Designing a helical minibinder against a Sodalis bacteriophage protein

Target sequence: MEFELKGKQYRTSALGVFDQLKVSRKLLPVIADMLGELKNGETSLLDALPKIAQTIAALKDEDCDAILFPCLAVARRKQGNHWTPVFDPSSDTLMFDDLELMDVLHIVANVVGESLGNFFHDLPGSVTAAPSPL

Starting binder sequence: DDDDSESEEERRRRRKARLRILEEFRKHRAKFLLILILLIISNMAHGFQGPPPPPPNSPAFILYRIAYKLFNIFIKAA

The two are predicted to dock like this:
Amino acid sequence: MEFELKGKQYRTSALGVFDQLKVSRKLLPVIADMLGELKNGETSLLDALPKIAQTIAALKDEDCDAILFPCLAVARRKQGNHWTPVFDPSSDTLMFDDLELMDVLHIVANVVGESLGNFFHDLPGSVTAAPSPL
Amino acid sequence: DDDDSESEEERRRRRKARLRILEEFRKHRAKFLLILILLIISNMAHGFQGPPPPPPNSPAFILYRIAYKLFNIFIKAA
């Protein structure tokens, strides 16, 4: 998957099978709940957000690293004719100092969406379904 | 040449900034995971078509707007 953030070009690949399993065990239930609510409209999603946030708050610090780091590890930024890794897994550090937190979240969101999109491809209903009538 | 060079102190400051970003994520993990999941669903709804933001009249934009609003609130509260 290739995309741009703030004038920089990024390339991501799907997570490996073991990382997909780890990430999906933590995120798929919450994503499915949000998708279900979104199909019923924005008001339904907003009403459910406090309960969903409580579920997310039960996740541990190690769960956050288990989501964040594998996703960053499959991301690269274009530098001239080369693709340079965004993340160094040996030191658990970002390789670029101009990345802000929201940029990191966008990169991770693209990796997860690409990796877990196959799970939702097998399910009926699309995330692009029209919103509920007013 | 000298104008293109960074000081050793500036390089140390940049390393600390990179580490601070990951530490902020861990410090507020539930808040940023919520934002992350909203962005995931927004990207899935948008079909990864071009850079953010999604089109304003799309379901993906609703999720994108909520994610950025929450992010700004959490940053100011921290």

The target is a bacteriophage protein from Sodalis, possibly a single domain of it, and the binder has 78 residues. The site is largely helical and hydrophobic. The binder's first helix lies against the target loop around Leu94, its second crosses target residues including Ile31, Ile56 and Leu105, and its third reaches target Met102 and His106. All structures and changes in binding described here are computed predictions, unconfirmed by experiment. Each round mutates the incumbent, the best design so far. Residues belong to the binder unless identified as the target's.

In round 1, Gly47Arg is predicted to be neutral. The loop glycine has no stable contact, and arginine only grazes target Glu114 and Asn118. The binder repositions, with Arg14 gaining contacts as Arg18 loses some. The starting design remains the incumbent.

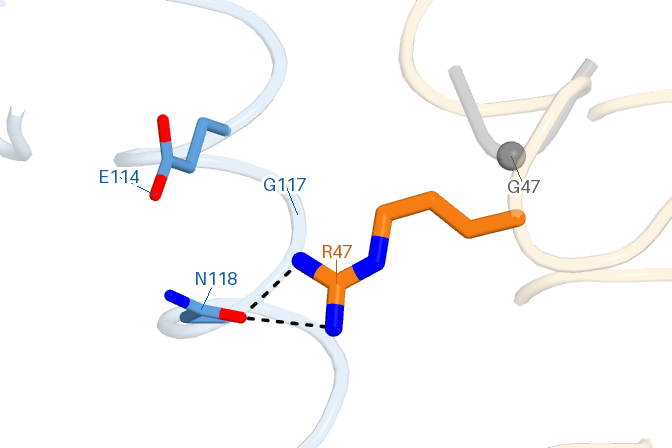
Gly47Arg near target Glu114 and Asn118, with the old residue gray, the new one orange and target residues blue. Only one of the repeated predictions is pictured each time, with dashes for its possible hydrogen bonds; the text follows the consensus of the predictions, so the two can differ.

Round 2 combines Phe25Trp + Phe32Met + Ile40Met + Tyr68Gln, which is predicted to be strongly deleterious. Originally, both phenylalanines meet target Leu101 and Leu105, Ile40 meets target Ala109 and Val112, and Tyr68 hydrogen-bonds to target His106. The mutant cannot be placed reliably on the target, so neither lost contacts nor a single culprit can be identified.

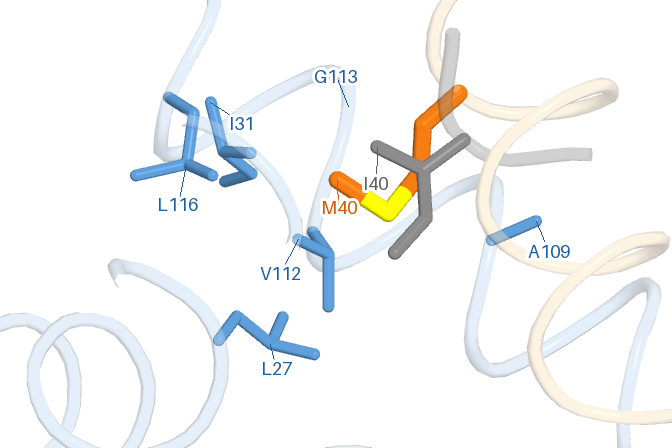
Ile40Met near target Ile31, Ala109 and Val112.

Met44Leu, in round 3, has a neutral predicted effect. Leucine keeps methionine's contact with target Gly113 but loses target Phe120, while Leu34 and Leu70 pick up target Leu49. These changes may offset each other, and the incumbent stands.

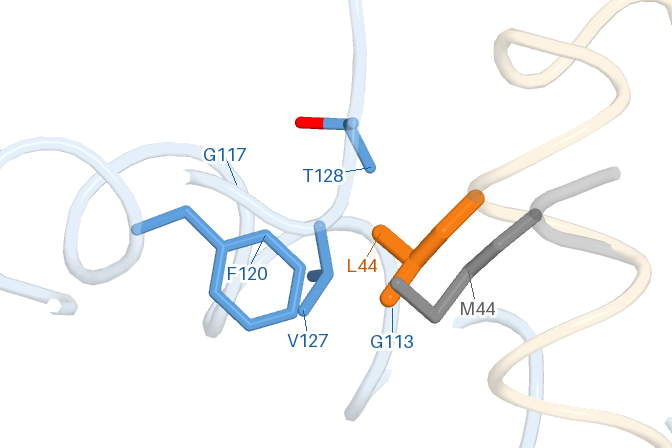
Met44Leu near target Gly113 and Phe120.

Round 4 tests Ile21Pro, which is predicted to be beneficial. In the first helix, isoleucine touches only target Leu101, whereas proline also reaches target Leu94 and Glu100. Ala17 gains target Asp97, although Arg18 loses a hydrogen bond to the target backbone. Proline usually disrupts helices, but its compact ring may let this stretch nestle closer to the target. The mutant becomes the incumbent.

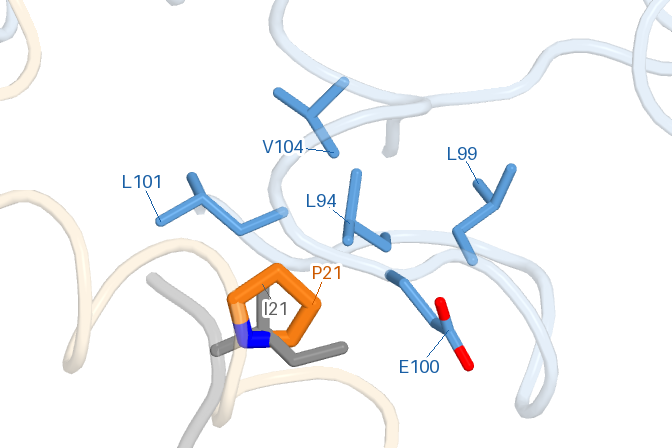
Ile21Pro near target Leu94, Glu100 and Leu101.

For Leu39Arg, in round 5, the prediction is strongly deleterious. Leucine, in the second helix, rests against target Leu105 and His106. Arginine hydrogen-bonds to that histidine and reaches target Ala109, but gives up the leucine contact. The binder moves, and Arg65 loses its salt bridge to target Glu42. A long, charged side chain seems to fit poorly here.

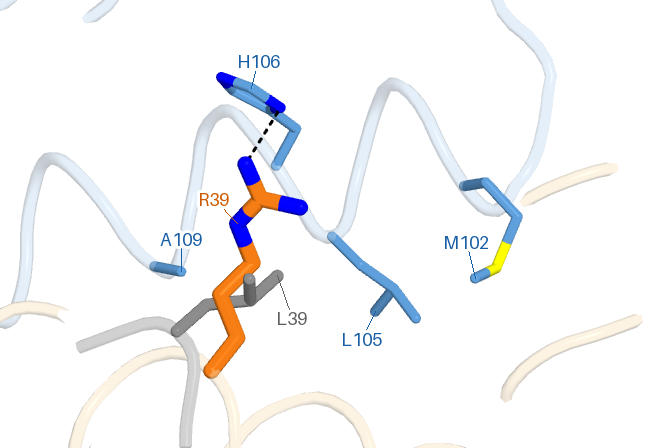
Leu39Arg near target Leu105, His106 and Ala109.

Round 6 introduces Phe25Tyr, predicted to be beneficial. The ring stays against target Leu68 and Leu101, trading contact with target Leu105 for target Phe69. Its new hydroxyl allows hydrogen bonds to target Asp65 and the backbone of target Cys64 and Asp65. Nearby, Arg26 switches its salt bridge from target Asp65 to target Asp92. Tyrosine probably suits a hydrophobic pocket with a polar rim, and it joins Pro21 in the incumbent.

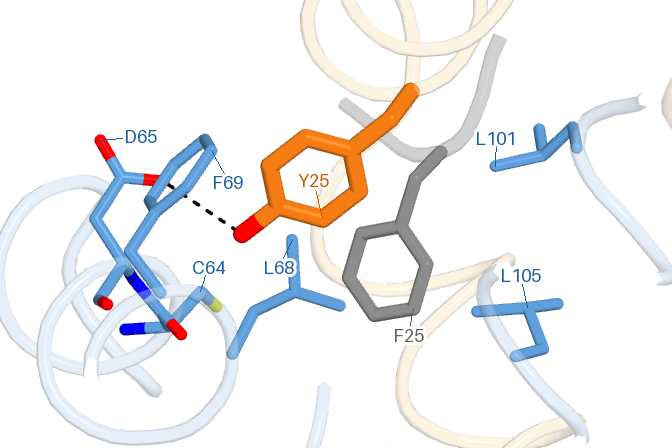
Phe25Tyr among target Cys64, Asp65, Leu68, Phe69 and Leu101.

Leu33Ile is predicted to be neutral in round 7. Both isomers contact target Ile56, Cys64 and Ile67, suggesting that this patch tolerates either branching pattern. Leucine stays.

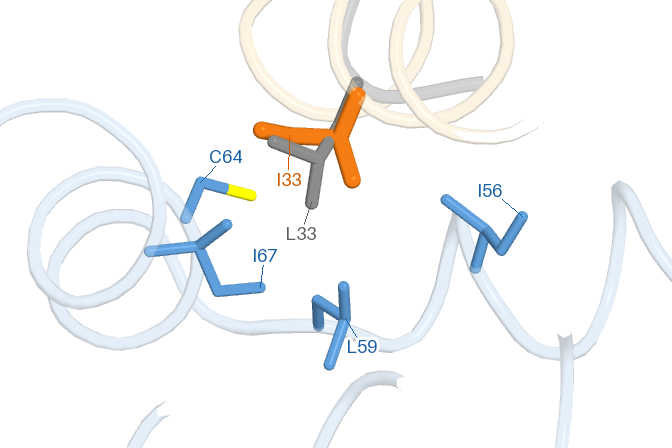
Leu33Ile near target Ile56, Cys64 and Ile67.

In round 8, Tyr68Glu is also predicted to be neutral. Tyrosine, in the third helix, leans on target Met102 and hydrogen-bonds to target His106, while glutamate merely brushes the methionine. Those interactions apparently contribute little, though tyrosine is retained.

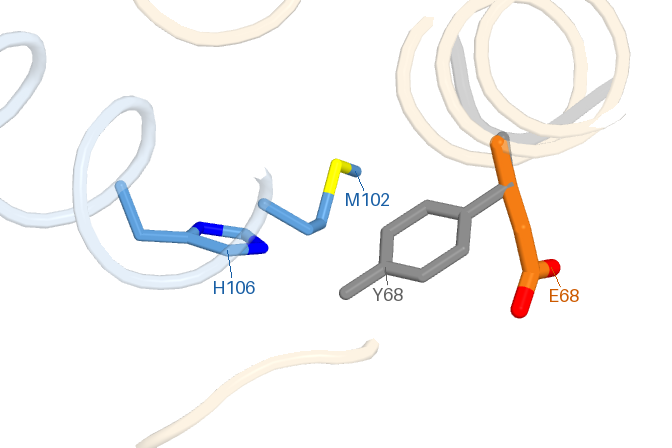
Tyr68Glu near target Met102 and His106.

Round 9 tries Arg14Ser, with a neutral predicted result. A hydrogen bond replaces the salt bridge to target Asp97, so a small polar residue seems sufficient here. The incumbent is unchanged.

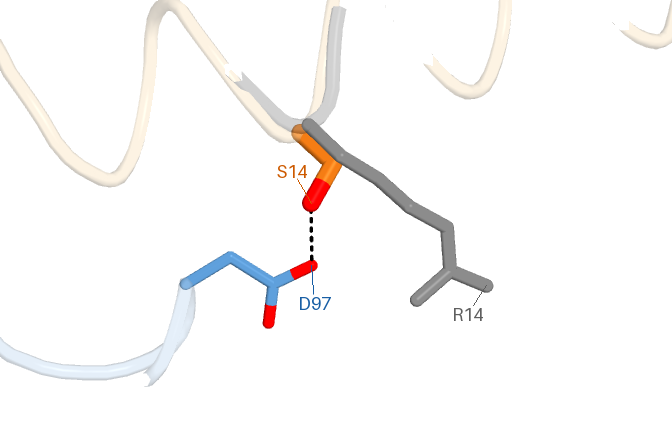
Arg14Ser beside target Asp97.

Arg14His + Arg29Lys + Leu33Tyr + Pro51Arg, in round 10, is predicted to be strongly deleterious. Histidine replaces the salt bridge to target Asp97 with a hydrogen bond. Arg29 pairs with target Asp61 and Asp65, but lysine keeps only the first. Tyr33 reaches the backbone of target Lys26 and leaves target Cys64, while Arg51 loses proline's faint contact with target Glu4. Tyr25 also loses its hydrogen bonds to the target backbone. Disturbance around that pocket is a plausible cause, but no mutation is isolated.

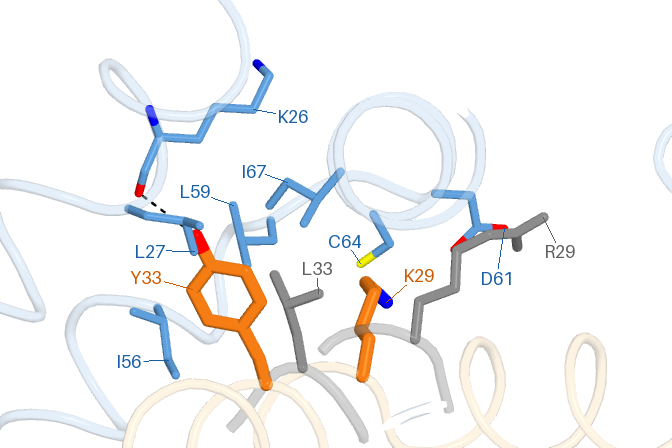
Leu33Tyr and Arg29Lys near target Lys26, Ile56, Asp61 and Cys64.

Round 11 makes Ala17Lys + Tyr25Trp + Phe48Gly + Ile62Glu, and the predicted effect is strongly deleterious. Lys17 keeps alanine's contact with target Asp97. Tryptophan occupies the tyrosine's pocket without its hydrogen bonds, Gly48 loses target Met1 and Gly113, and Glu62 loses target Glu42. The binder also shifts. The missing hydroxyl and loop ring may both matter, but their effects cannot be separated.

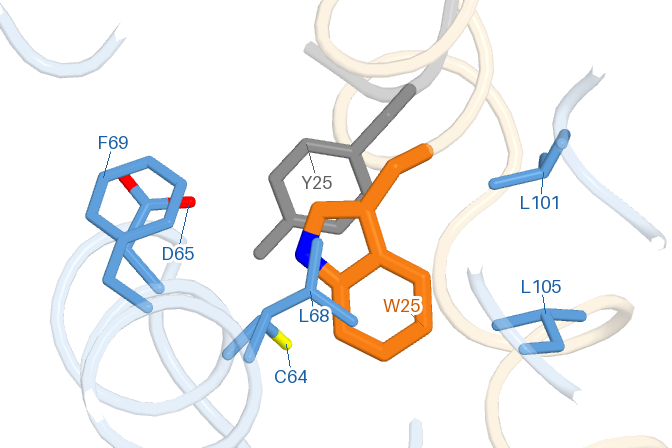
Tyr25Trp among target Cys64, Asp65, Leu68 and Leu101.

In round 12, Leu39Glu is predicted to be deleterious. Like arginine, glutamate hydrogen-bonds to target His106 and reaches target Ala109 while abandoning target Leu105. Tyr68 loses its own bond to that histidine. Neither charge appears to make up for leucine's nonpolar fit.

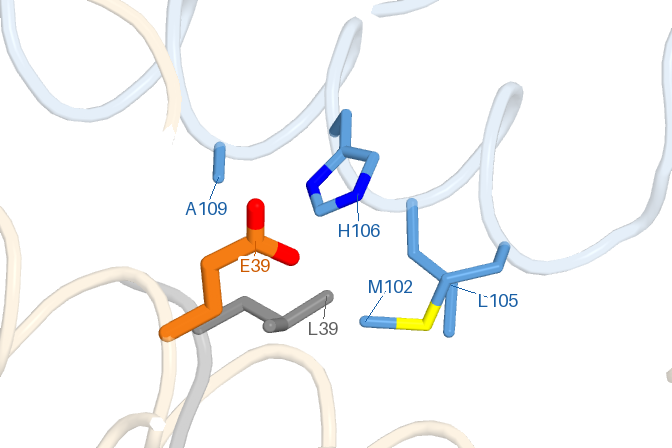
Leu39Glu near target Leu105, His106 and Ala109.

The prediction for Ile41Lys, in round 13, is neutral. Isoleucine contacts target Ile31, Met34 and Leu35, whereas lysine lies along target Met34 and Leu38. Its hydrocarbon stem may supply enough packing while the charge remains exposed. Isoleucine is kept.

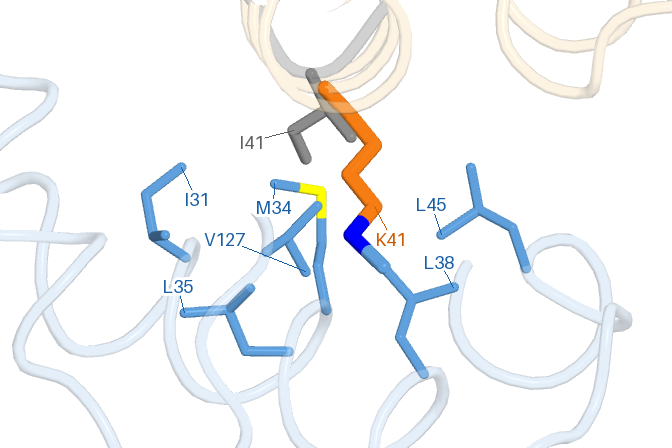
Ile41Lys near target Ile31, Met34, Leu35 and Leu38.

Round 14 brings together Ala30Glu + Leu33Val + Pro51Arg + Ile66Leu, a set predicted to be neutral. Position 30 moves from target Ile56 to Ala57, and the shorter Val33 loses target Ile67. Position 51 still skims target Glu4, while Leu66 leaves target Leu46 and retains only slight contact with target Leu49. The thinner contacts do not explain the unchanged outcome, and the incumbent stands.

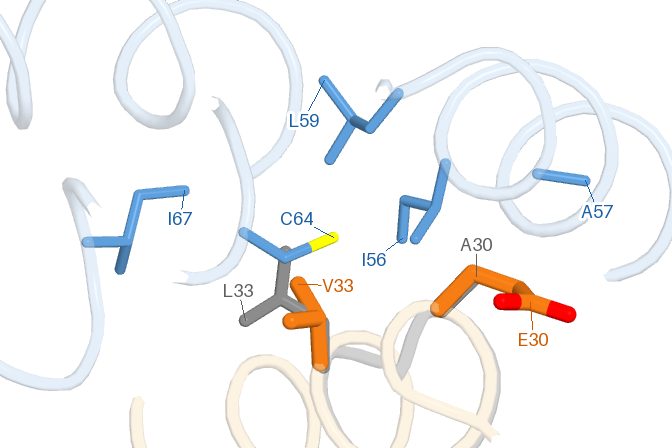
Leu33Val and Ala30Glu near target Ile56, Ala57 and Ile67.

Leu39Trp, in round 15, is predicted to be deleterious. Tryptophan preserves contact with target Leu105 and His106 and adds target Met102, but Pro21 loses target Leu101 and Arg26 loses its salt bridge to target Asp92. The bulky ring may unsettle the wider interface. Together with the charged variants, this suggests that position 39 needs moderate size as well as hydrophobicity.

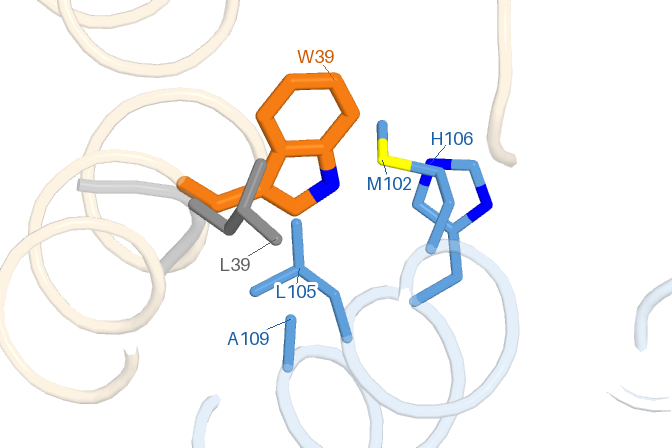
Leu39Trp near target Met102, Leu105 and His106.

In round 16, Glu24Ile + Ala30Lys + Met44Leu + Ile62Glu is predicted to be beneficial. Ile24 packs against target Leu101, which glutamate scarcely reached. Lys30 keeps alanine's contact with target Ile56 and adds hydrogen bonds to the backbone of target Ala57 and Leu59. Leu44 retains target Phe120 and exchanges target Thr128 for Leu35 and Gly113, while position 62 moves from target Glu42 to Leu45. The second helix also gains contacts with target Leu49 and Ile52. Extra packing and hydrogen bonding could both help, but no single mutation can be credited: Met44Leu alone was predicted to be neutral in an earlier background, and Ile62Glu also appeared in round 11. All four enter the incumbent.

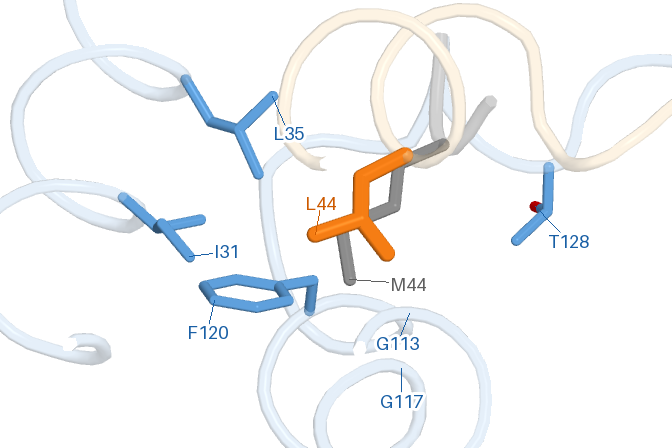
Met44Leu near target Leu35, Gly113 and Phe120.

Round 17 tests Leu63Lys, predicted to be strongly deleterious. Leucine touches target Leu45, whereas lysine finds no lasting partner. The binder settles differently, and distant contacts disappear, including Arg18 with target Leu94. Leu63 may help hold the third helix, and with it the whole binder, in position.

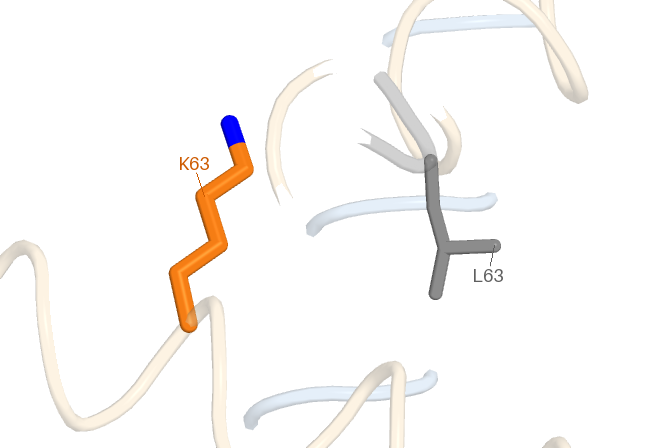
Leu63Lys, with the old binder overlaid on the new pose and no target residue close enough to be drawn.

Ile40Val, in round 18, is predicted to be neutral. Valine preserves the contacts with target Ile31, Ala109 and Val112, so isoleucine's extra carbon seems dispensable. The incumbent stands.

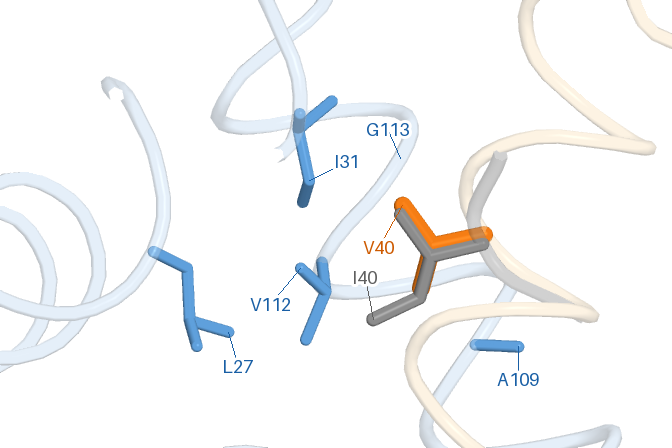
Ile40Val near target Ile31, Ala109 and Val112.

The best design overall is the round 16 incumbent, carrying Ile21Pro + Glu24Ile + Phe25Tyr + Ala30Lys + Met44Leu + Ile62Glu. Its interface is modelled with confidence, and its predicted binding is much better than that of the starting design.

Final binder sequence: DDDDSESEEERRRRRKARLRPLEIYRKHRKKFLLILILLIISNLAHGFQGPPPPPPNSPAFELYRIAYKLFNIFIKAA

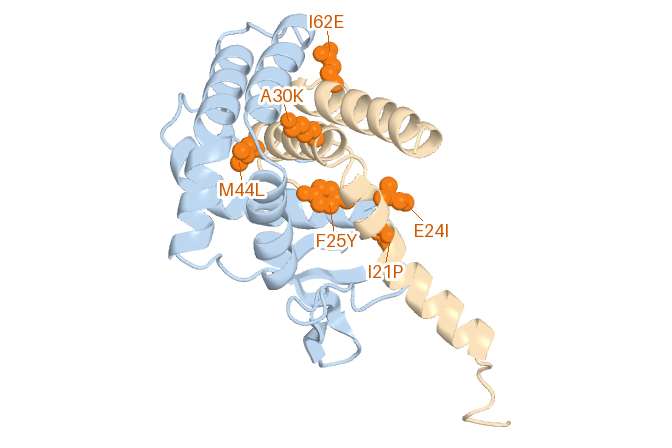
The final complex, with the target pale blue, the binder pale orange and side chains that differ from the start as orange spheres.

For this target, the predictions favor a largely aliphatic second helix, with positions 33 to 41 covering the hydrophobic surface, and polar contacts around its rim. The clearest preferences are proline at 21 beside target Leu94 and Leu101, tyrosine at 25 bonding to target Cys64 and Asp65, leucine at 39 against target Leu105 and His106, and leucine at 63 against target Leu45. Ile24, Lys30, Leu44 and Glu62 are favored as a group. Arg29, which pairs with target Asp61 and Asp65, and the aromatic Phe32 and Phe48 are reasonable to keep, although they were changed only in combinations.

Positions 33 and 40 accept similar aliphatic residues, and 14, 41, 47 and 68 each tolerate a quite different side chain. The predictions argue against charge or a bulky ring at 39 and lysine at 63, and more tentatively against tryptophan at 25 and tyrosine at 33. New hydrogen bonds appear most useful when they add to hydrophobic packing without displacing it.